Student: The target is a phosphoribosyltransferase from Agrobacterium, or possibly one domain of it.

Target sequence: MEIIRSKIQFDLVVPLPSSANLSKIVCRACVRAGDPVPHVHALRKITVRNALHQAQQYRKLSGSKDLDRLIRSLKASSQNAIFQMKELDRSERRIMNPFEVDVAQTHHLAGANVLLTDDIASSGRSLSCAAQLCVQYGAASVVAVCLLSQNP

Starting binder: SEEEEIKEVLELAKSFYLQIKPIFNRDPKTTYKIFNEILPEYLKSKGYSDKFIERVLALFLKYKKEEEKKN

Predicted starting complex, target first:
């Protein structure tokens, strides 16, 4: 017996950066199942320049010195390089977000029920950071699916 | 060994299926159809052979049928 009991729990698919393949596959499956959902590359990895601005803004607003080591390190790095999450210690990871929303895509997030997809072995922190941004830009809900990286 | 890799990929498949069930919140037949659209294409994109993928799916179907007997 086939009973349709509720609707699909999301209306927008957003991949984490570097994992767009899973999002495309999910969207094709949704179309074939009769539940088409848009696929939007709303998230990008930040540059060292943008990480530096984020850290300096945090210091200015909080008065905290928690990011002083990071700020010195970022000033010494190539400003156009992609910011690496691995450079953060535990306290810095709780403060810094390695992602940003592409300004051209911000309107897609407002009121959206977002499905985040990740097909790279990311820390739970990366998923949390991505979800945080979606909520900050007005997402009504965020859920995630991931295929954890498996080494053959 | 190939047998160890099949076990690891089978566990990934089970995990993925459990993740998509509540998100799609549809009947089991529709959920399984969606799963069978996504997982093989993903594994192919990671370089697994068609024969390897067929083995994983067959083992997953056996697992799913056993789980359905419990319900």
């Amino acid at each position: 017996m086939e009973i349709i009991r509720s609707k699909i729990q999301f209306d927008l698919v957003v991949p984490l950066p570097s994992s767009a393949n899973l999002s495309k596959i999910v969207c094709r499956a949704c179309v074939r199942a009769g539940d088409p959902v848009p696929h939007v590359h709303a998230l990008r990895k930040i540059t060292v320049r943008n990480a530096l601005h984020q850290a300096q803004q945090y210091r200015k607003l909080s008065g905290s010195k928690d990011l002083d080591r990071l700020i010195r390190s970022l000033k010494a790095s190539s400003q156009n390089a992609i910011f690496q999450m691995k450079e953060l210690d535990r306290s810095e990871r709780r403060i810094m977000n390695p992602f940003e929303v592409d300004v051209a895509q911000t309107h897609h997030l407002a009121g959206a029920n977002v499905l985040l997809t990740d097909d790279i072995a990311s820390s739970g922190r990366s998923l949390s950071c991505a979800a945080q941004l979606c909520v900050q830009y007005g997402a009504a809900s965020v859920v995630a699916v991931c295929l954890l990286s498996q080494n053959p | 060994s190939e047998e160890e890799e099949i076990k690891e990929v089978l566990e990934l498949a089970k995990s993925f299926y459990l993740q998509i069930k509540p998100i799609f919140n549809r009947d089991p037949k529709t959920t399984y159809k969606i799963f069978n659209e996504i997982l093989p294409e993903y594994l192919k994109s990671k370089g697994y052979s068609d024969k390897f993928i067929e083995r994983v799916l067959a083992l997953f179907l056996k697992y799913k049928k056993e789980e359905e007997k419990k319900n």

Every structure and outcome here reflects how a predictive model sees the interface, and none comes from an experiment.

In the first round, binder isoleucine 23 goes to leucine. What happens?

Tutor: Ile23, in the binder's first helix, rests against target Phe10, Leu115, Val143 and Val145 and makes a backbone hydrogen bond with target Gln9. The mutation is expected to make little difference, so the starting design remains the current lead. Leucine keeps that bond and touches Phe10 and Val143, apparently enough for a similarly sized hydrophobic side chain to stand in.

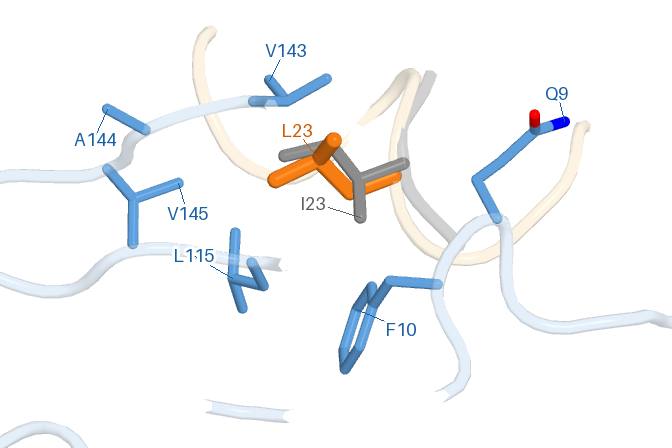
Isoleucine 23 to leucine near target Phe10, Val143 and Val145, with the old side chain gray, the new one orange and target residues blue. Each close-up shows one of several predicted models, with close polar atoms joined by dashes; the text follows the consensus of the predictions, so the two can differ.

Student: What about aspartate 27 to alanine together with tyrosine 42 to glutamine?

Tutor: Asp27, in the binder's loop, has no lasting target contact. Tyr42, in the second helix, lies against target Asp119 and Leu147 and hydrogen bonds to the Asp119 backbone. The pair is predicted to impair binding severely, and the binder can no longer be placed reliably. Losing the aromatic ring is the likelier cause, though the mutations aren't separated.

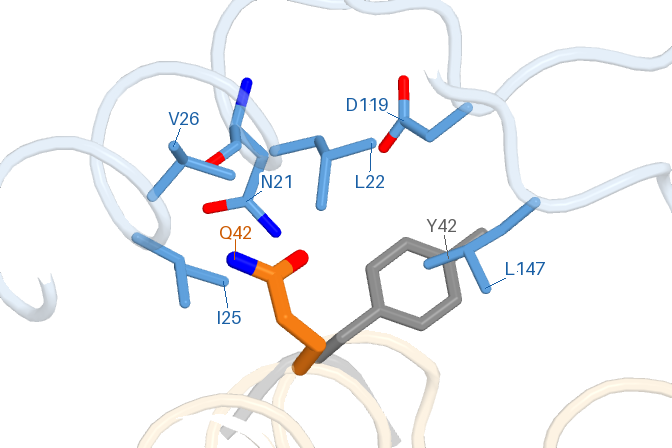
Tyrosine 42 to glutamine, overlaid on the lead's pose near target Asp119 and Leu147.

Student: And lysine 46 to alanine?

Tutor: Lys46, in the second helix, only grazes target Asp119. Removing it is expected to hurt, and the binder's placement becomes uncertain. So faint a contact explains little, but a positive charge near that aspartate may be useful.

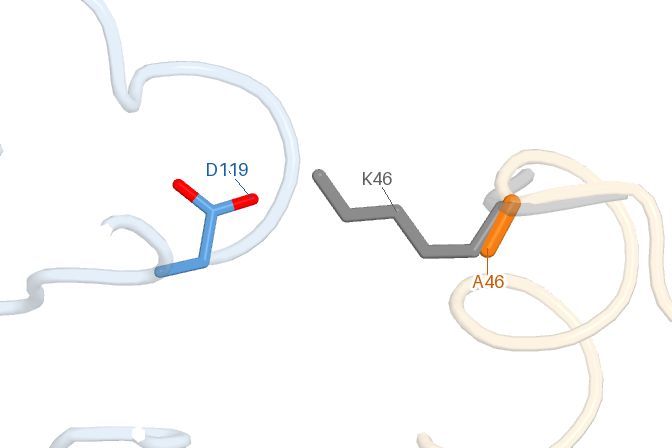
Lysine 46 to alanine, overlaid on the lead's pose beside target Asp119.

Student: How does isoleucine 34 to methionine fare?

Tutor: Ile34, in the second helix, touches target Ala33. Methionine is superior by the score and joins the current lead. It reaches target Ala29 and Cys30 as well, while binder Phe24 lets go of Cys30 and binder Glu37 of Ala29. A longer, flexible side chain probably spreads better over these small residues of the target helix.

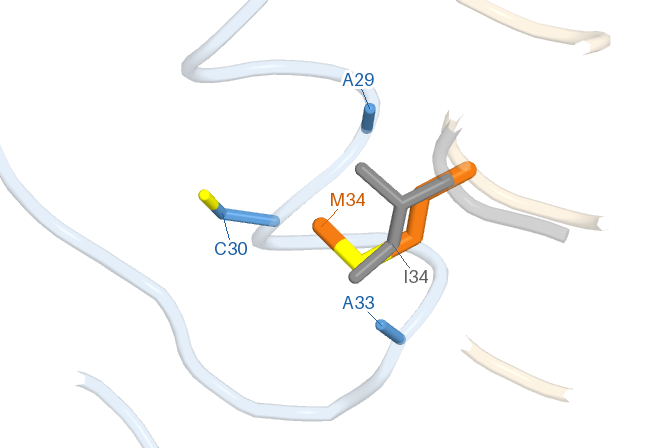
Isoleucine 34 to methionine beside target Ala29, Cys30 and Ala33.

Student: What follows from isoleucine 38 to tyrosine?

Tutor: Ile38, a turn further along, nestles against target Ile25, Val26 and Ala29. Tyrosine is expected to hurt badly, and no dependable binding arrangement emerges. This hydrophobic spot probably lacks room for a large ring with a polar tip.

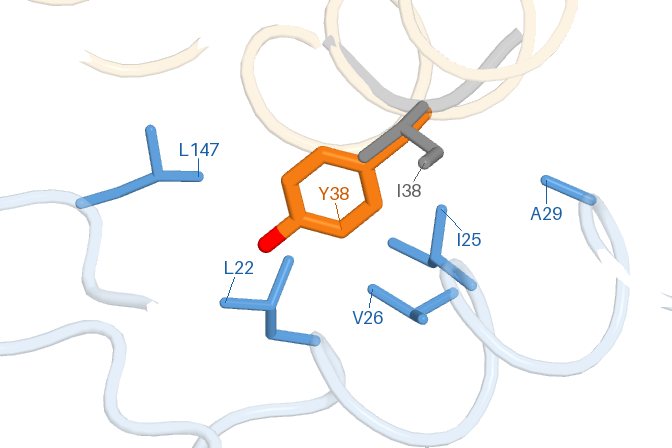
Isoleucine 38 to tyrosine, overlaid on the lead's pose near target Ile25, Val26 and Ala29.

Student: Suppose arginine 26 goes to lysine.

Tutor: Arg26, in the binder's loop, touches target Lys7 and forms a salt bridge with target Asp35. The mutation is predicted to improve binding, so the current lead now carries Met34 and Lys26. Yet the lysine holds no consistent target contact here. Elsewhere, binder Glu41 gains a salt bridge with target Arg32 and binder Tyr42 meets target Ile25, while some other packing is lost. The benefit may come from that resettling, since the lysine's own contacts don't explain it.

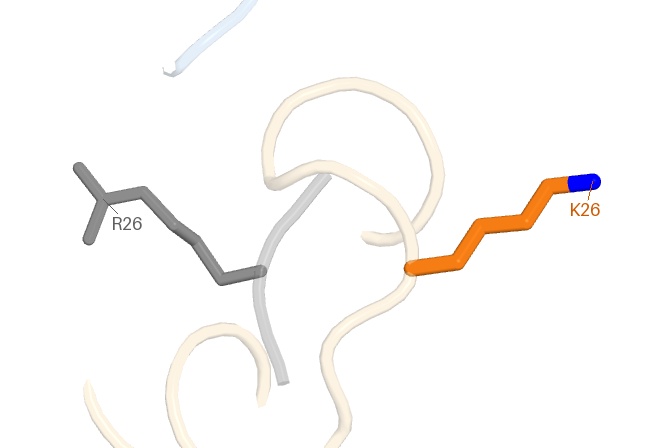
Arginine 26 to lysine, with the old binder overlaid on the new pose and no target residue near enough to draw.

Student: What does glutamate 41 to arginine do?

Tutor: Glu41, in the second helix, leans on target Ile25 and pairs with target Arg28 and Arg32. Arginine is inferior by the score. It still touches Ile25, but both salt bridges disappear and its positive charge sits close to Arg32. Giving up those attractions is the likely cost.

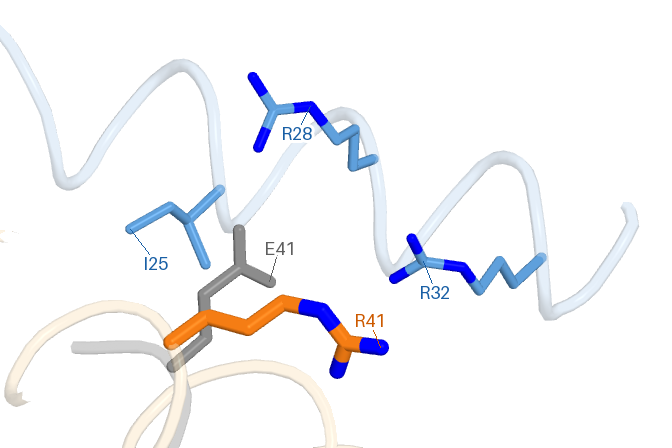
Glutamate 41 to arginine near target Ile25, Arg28 and Arg32.

Student: And glutamate 37 to lysine?

Tutor: Glu37, one turn earlier, touches target Ala29 and forms a salt bridge with target Arg32. This mutation is expected to hurt. Lysine lies against both residues but cannot make the salt bridge, which suggests that this basic side of the target helix prefers acidic partners.

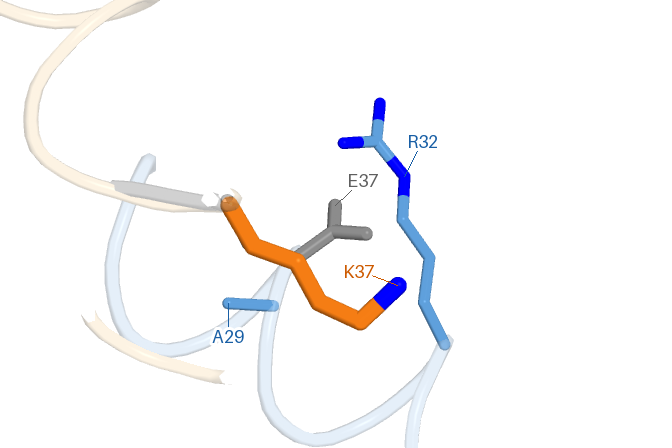
Glutamate 37 to lysine beside target Ala29 and Arg32.

Student: How about asparagine 25 to glutamate?

Tutor: Asn25, in the binder's loop, brushes target Arg5, Ser6, Lys7 and Gln9. Glutamate is predicted to impair binding. Despite the positive charges nearby, it finds no stable partner. The contacts leave the reason open, though asparagine may suit the loop's shape better.

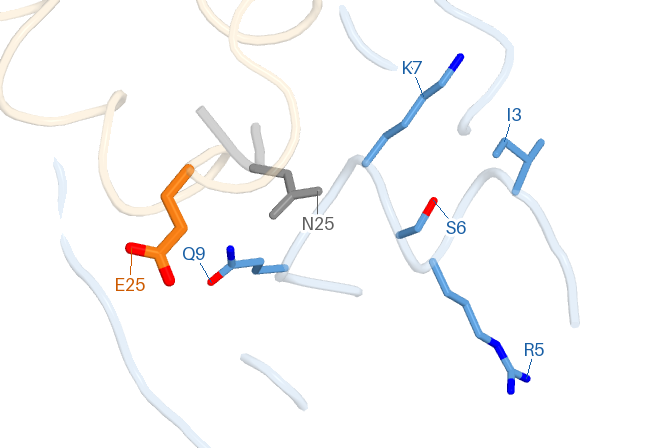
Asparagine 25 to glutamate near target Arg5, Ser6, Lys7 and Gln9.

Student: What comes of serine 45 to phenylalanine?

Tutor: Ser45, in the second helix, hydrogen bonds to target Asn21. By the score, phenylalanine is inferior. Its ring rests on Asn21 without that bond, and binder Lys46 loses a salt bridge that it makes with target Asp119 in the current lead. Contacts gained elsewhere apparently don't repay these polar losses.

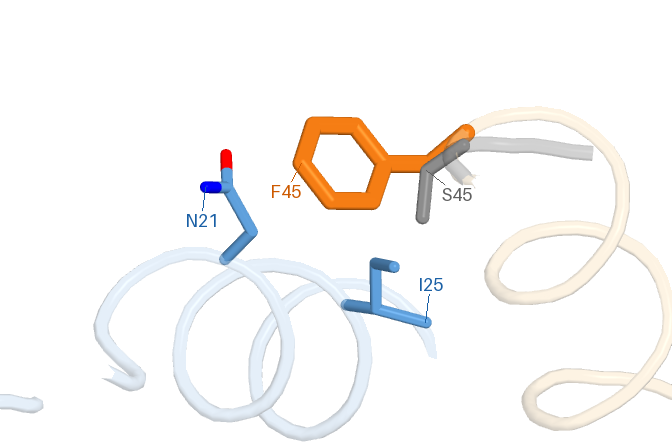
Serine 45 to phenylalanine near target Asn21 and Ile25.

Student: Now consider leucine 39 to tryptophan.

Tutor: Leu39, also in the second helix, touches target Leu147. The mutation is expected to hurt. Tryptophan reaches no additional target residue, and binder Leu12 shifts from target Leu147 to Leu148. The extra bulk may simply disturb neighboring packing.

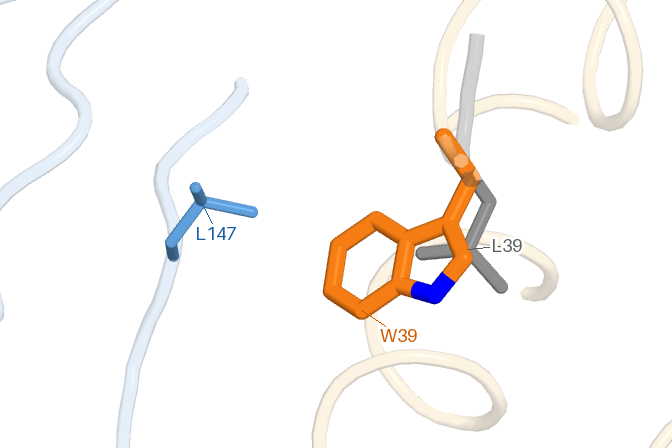
Leucine 39 to tryptophan beside target Leu147.

Student: What about tyrosine 42 to glutamate?

Tutor: In the current lead, Tyr42 lies against target Ile25, Asp119 and Leu147. Glutamate is predicted to impair binding greatly, leaving the binder without a credible position. Like glutamine earlier, it lacks the ring that covers those hydrophobic side chains, probably the shared problem. A negative charge near Asp119 could add to it.

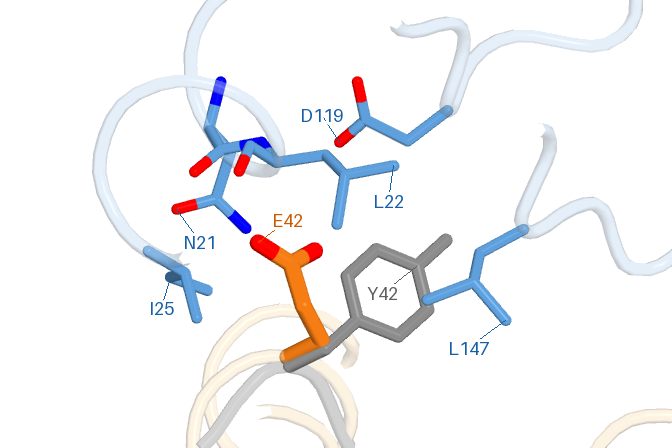
Tyrosine 42 to glutamate, overlaid on the lead's pose near target Ile25, Asp119 and Leu147.

Student: And glutamine 19 to glutamate?

Tutor: Gln19, in the first helix, hydrogen bonds to the backbone of target Cys146, on a strand. The variant is far inferior by the score, and its placement is unreliable. Glutamate has almost the same shape but cannot donate a hydrogen bond. It probably loses that link and brings an unpaired charge up against the strand.

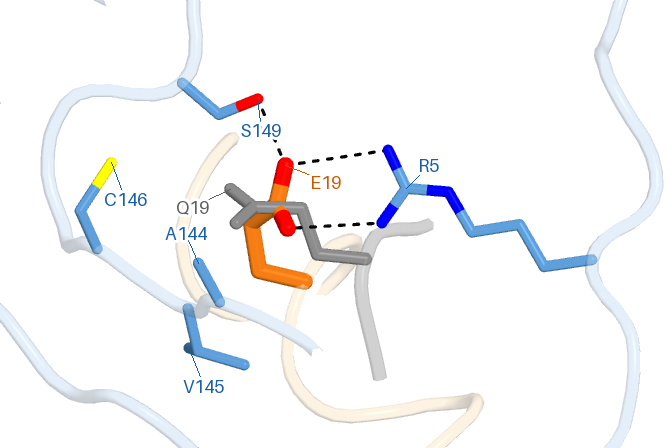
Glutamine 19 to glutamate near target Val145 and Cys146.

Student: How does glutamate 41 to phenylalanine turn out?

Tutor: Glu41 still touches target Ile25 and bridges to target Arg28 and Arg32. Phenylalanine is expected to hurt a great deal, with no trustworthy arrangement of the complex. Both replacements here remove the acid, so the salt bridges seem important. The rigid ring may also fit less easily than a flexible arginine.

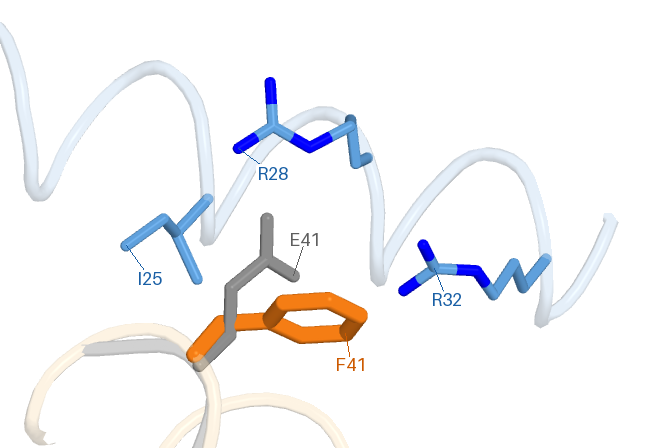
Glutamate 41 to phenylalanine, overlaid on the lead's pose near target Ile25, Arg28 and Arg32.

Student: What if leucine 12 goes to asparagine and isoleucine 23 to valine?

Tutor: Both sit in the first helix. In the current lead, Leu12 touches target Leu147, while Ile23 touches target Phe10 and keeps its backbone bond with target Gln9. Together the mutations are predicted to improve binding, and both join the current lead. Asn12 lies against target Leu148 and hydrogen bonds to its backbone. Val23 retains the old contacts and adds target Val143 and Val145. Binder Glu8 now meets target Gln150, although binder Glu41 loses its bridge to target Arg32. The new hydrogen bond or a closer fit against the strand could be responsible, and neither mutation can take the credit alone.

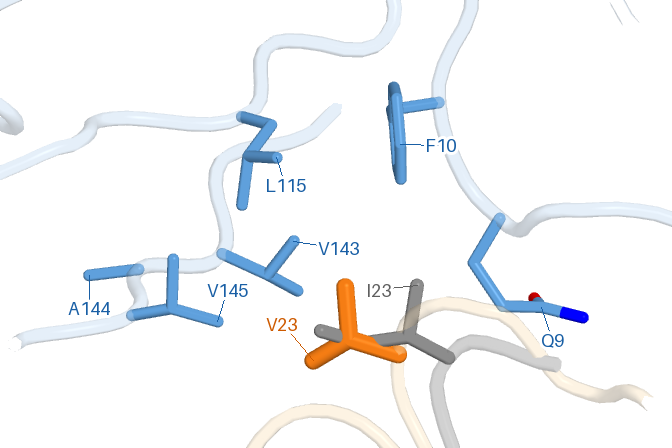
Isoleucine 23 to valine near target Gln9, Phe10, Val143 and Val145.

Student: What happens with glutamate 8 to tyrosine plus isoleucine 20 to leucine?

Tutor: In the first helix, Glu8 rests on target Gln150 and Ile20 only skims target Val145. The combination is expected to hurt severely, and the binder's position becomes doubtful. Tyrosine might crowd the target loop, or leucine might alter the binder's own packing, but the contacts don't settle it.

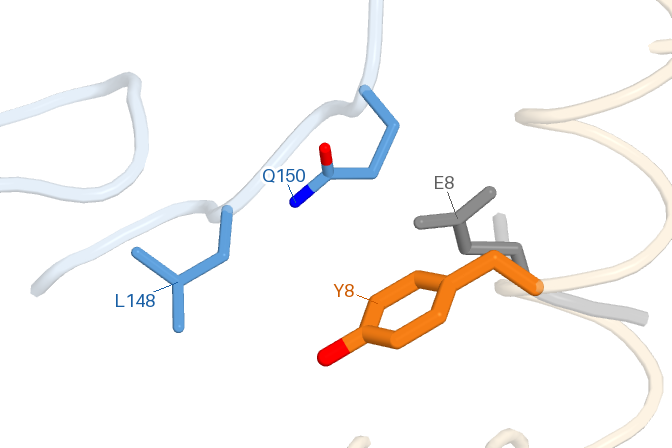
Glutamate 8 to tyrosine, overlaid on the lead's pose near target Leu148 and Gln150.

Student: And glutamate 8 to tyrosine with phenylalanine 24 to leucine?

Tutor: Glu8 touches target Gln150, as before, and Phe24, at the end of the first helix, lies against target Phe10 and Val26. This pair is much inferior by the score and yields no convincing placement. Tyr8 appears in both rounds, which makes it suspect, but it is never tried alone. Losing the ring at 24 could be costly in itself.

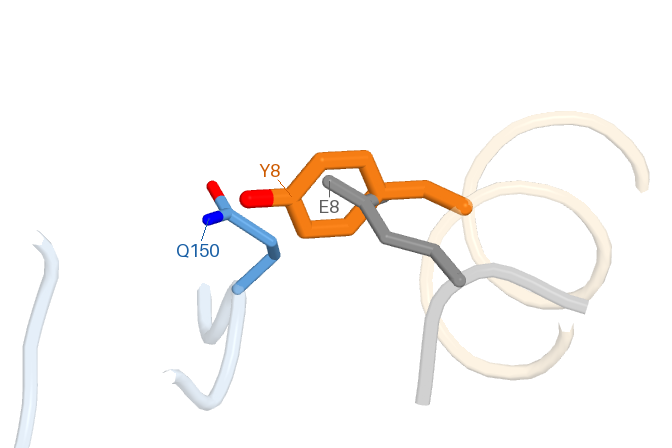
Glutamate 8 to tyrosine, overlaid on the lead's pose beside target Gln150.

Student: What about methionine 34 to alanine with lysine 46 to alanine?

Tutor: Met34 covers target Ala29, Cys30 and Ala33, and Lys46 forms a salt bridge with target Asp119. The pair is predicted to impair binding sharply. Ala34 just grazes Ala29, Ala46 keeps no contact, and binder Asn12 loses its hydrogen bond to target Leu148. Removing the lysine alone was unfavorable earlier, and methionine was favored over isoleucine, so both losses probably contribute.

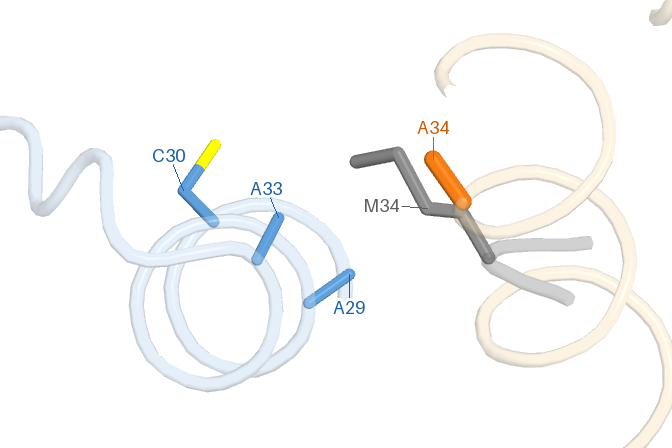
Methionine 34 to alanine beside target Ala29, Cys30 and Ala33.

Student: Which design is the best overall?

Tutor: It is the current lead, with leucine 12 to asparagine, isoleucine 23 to valine, arginine 26 to lysine and isoleucine 34 to methionine. It is far superior to the start by the score, and its interface is predicted with confidence.

Final binder: SEEEEIKEVLENAKSFYLQIKPVFNKDPKTTYKMFNEILPEYLKSKGYSDKFIERVLALFLKYKKEEEKKN

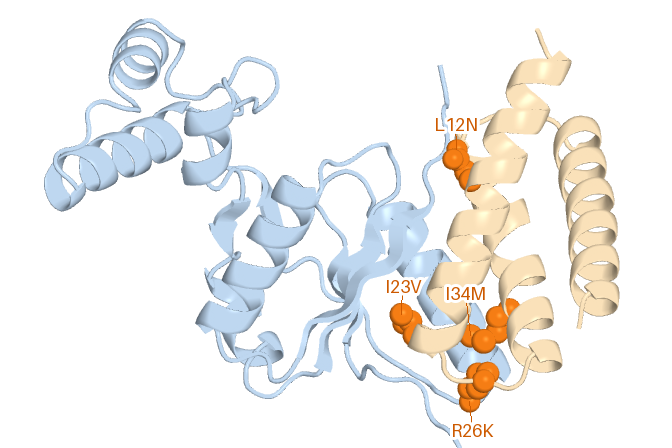
The whole final complex, with the target pale blue, the binder pale orange and the side chains that differ from the start as orange spheres.

Student: So what does this target want from a binder?

Tutor: The predictions favor a hydrophobic center with side chains of well-matched size. On the binder's second helix, that means flexible Met34 over target Ala29, Cys30 and Ala33, compact Ile38 against target Ile25 and Val26, Leu39 on target Leu147, and aromatic Tyr42 across target Ile25, Asp119 and Leu147. On the first helix, an aliphatic residue at 23 and the rings of Phe16 and Phe24 cover the region around target Phe10, Val145 and Leu147, though neither ring is tested alone.

Around that center they favor specific polar partners. Binder Gln19 bonds to the backbone of target Cys146, and Asn12, introduced alongside Val23, to that of target Leu148. Acids at binder positions 37 and 41 suit the patch around target Arg28 and Arg32, binder Ser45 suits target Asn21, and binder Lys46 suits target Asp119. In the loop they prefer Asn25 and Lys26, which in the final model meet the backbone of target Lys7 and the side chain of target Asp35, respectively.

They disfavor bulky rings at binder positions 38, 39, 41 and 45, positive charges at 37 and 41, glutamate at 19, 25 or 42, and trimming Lys46 to alanine. Tyrosine at 8 also deserves caution, although its own effect remains unresolved.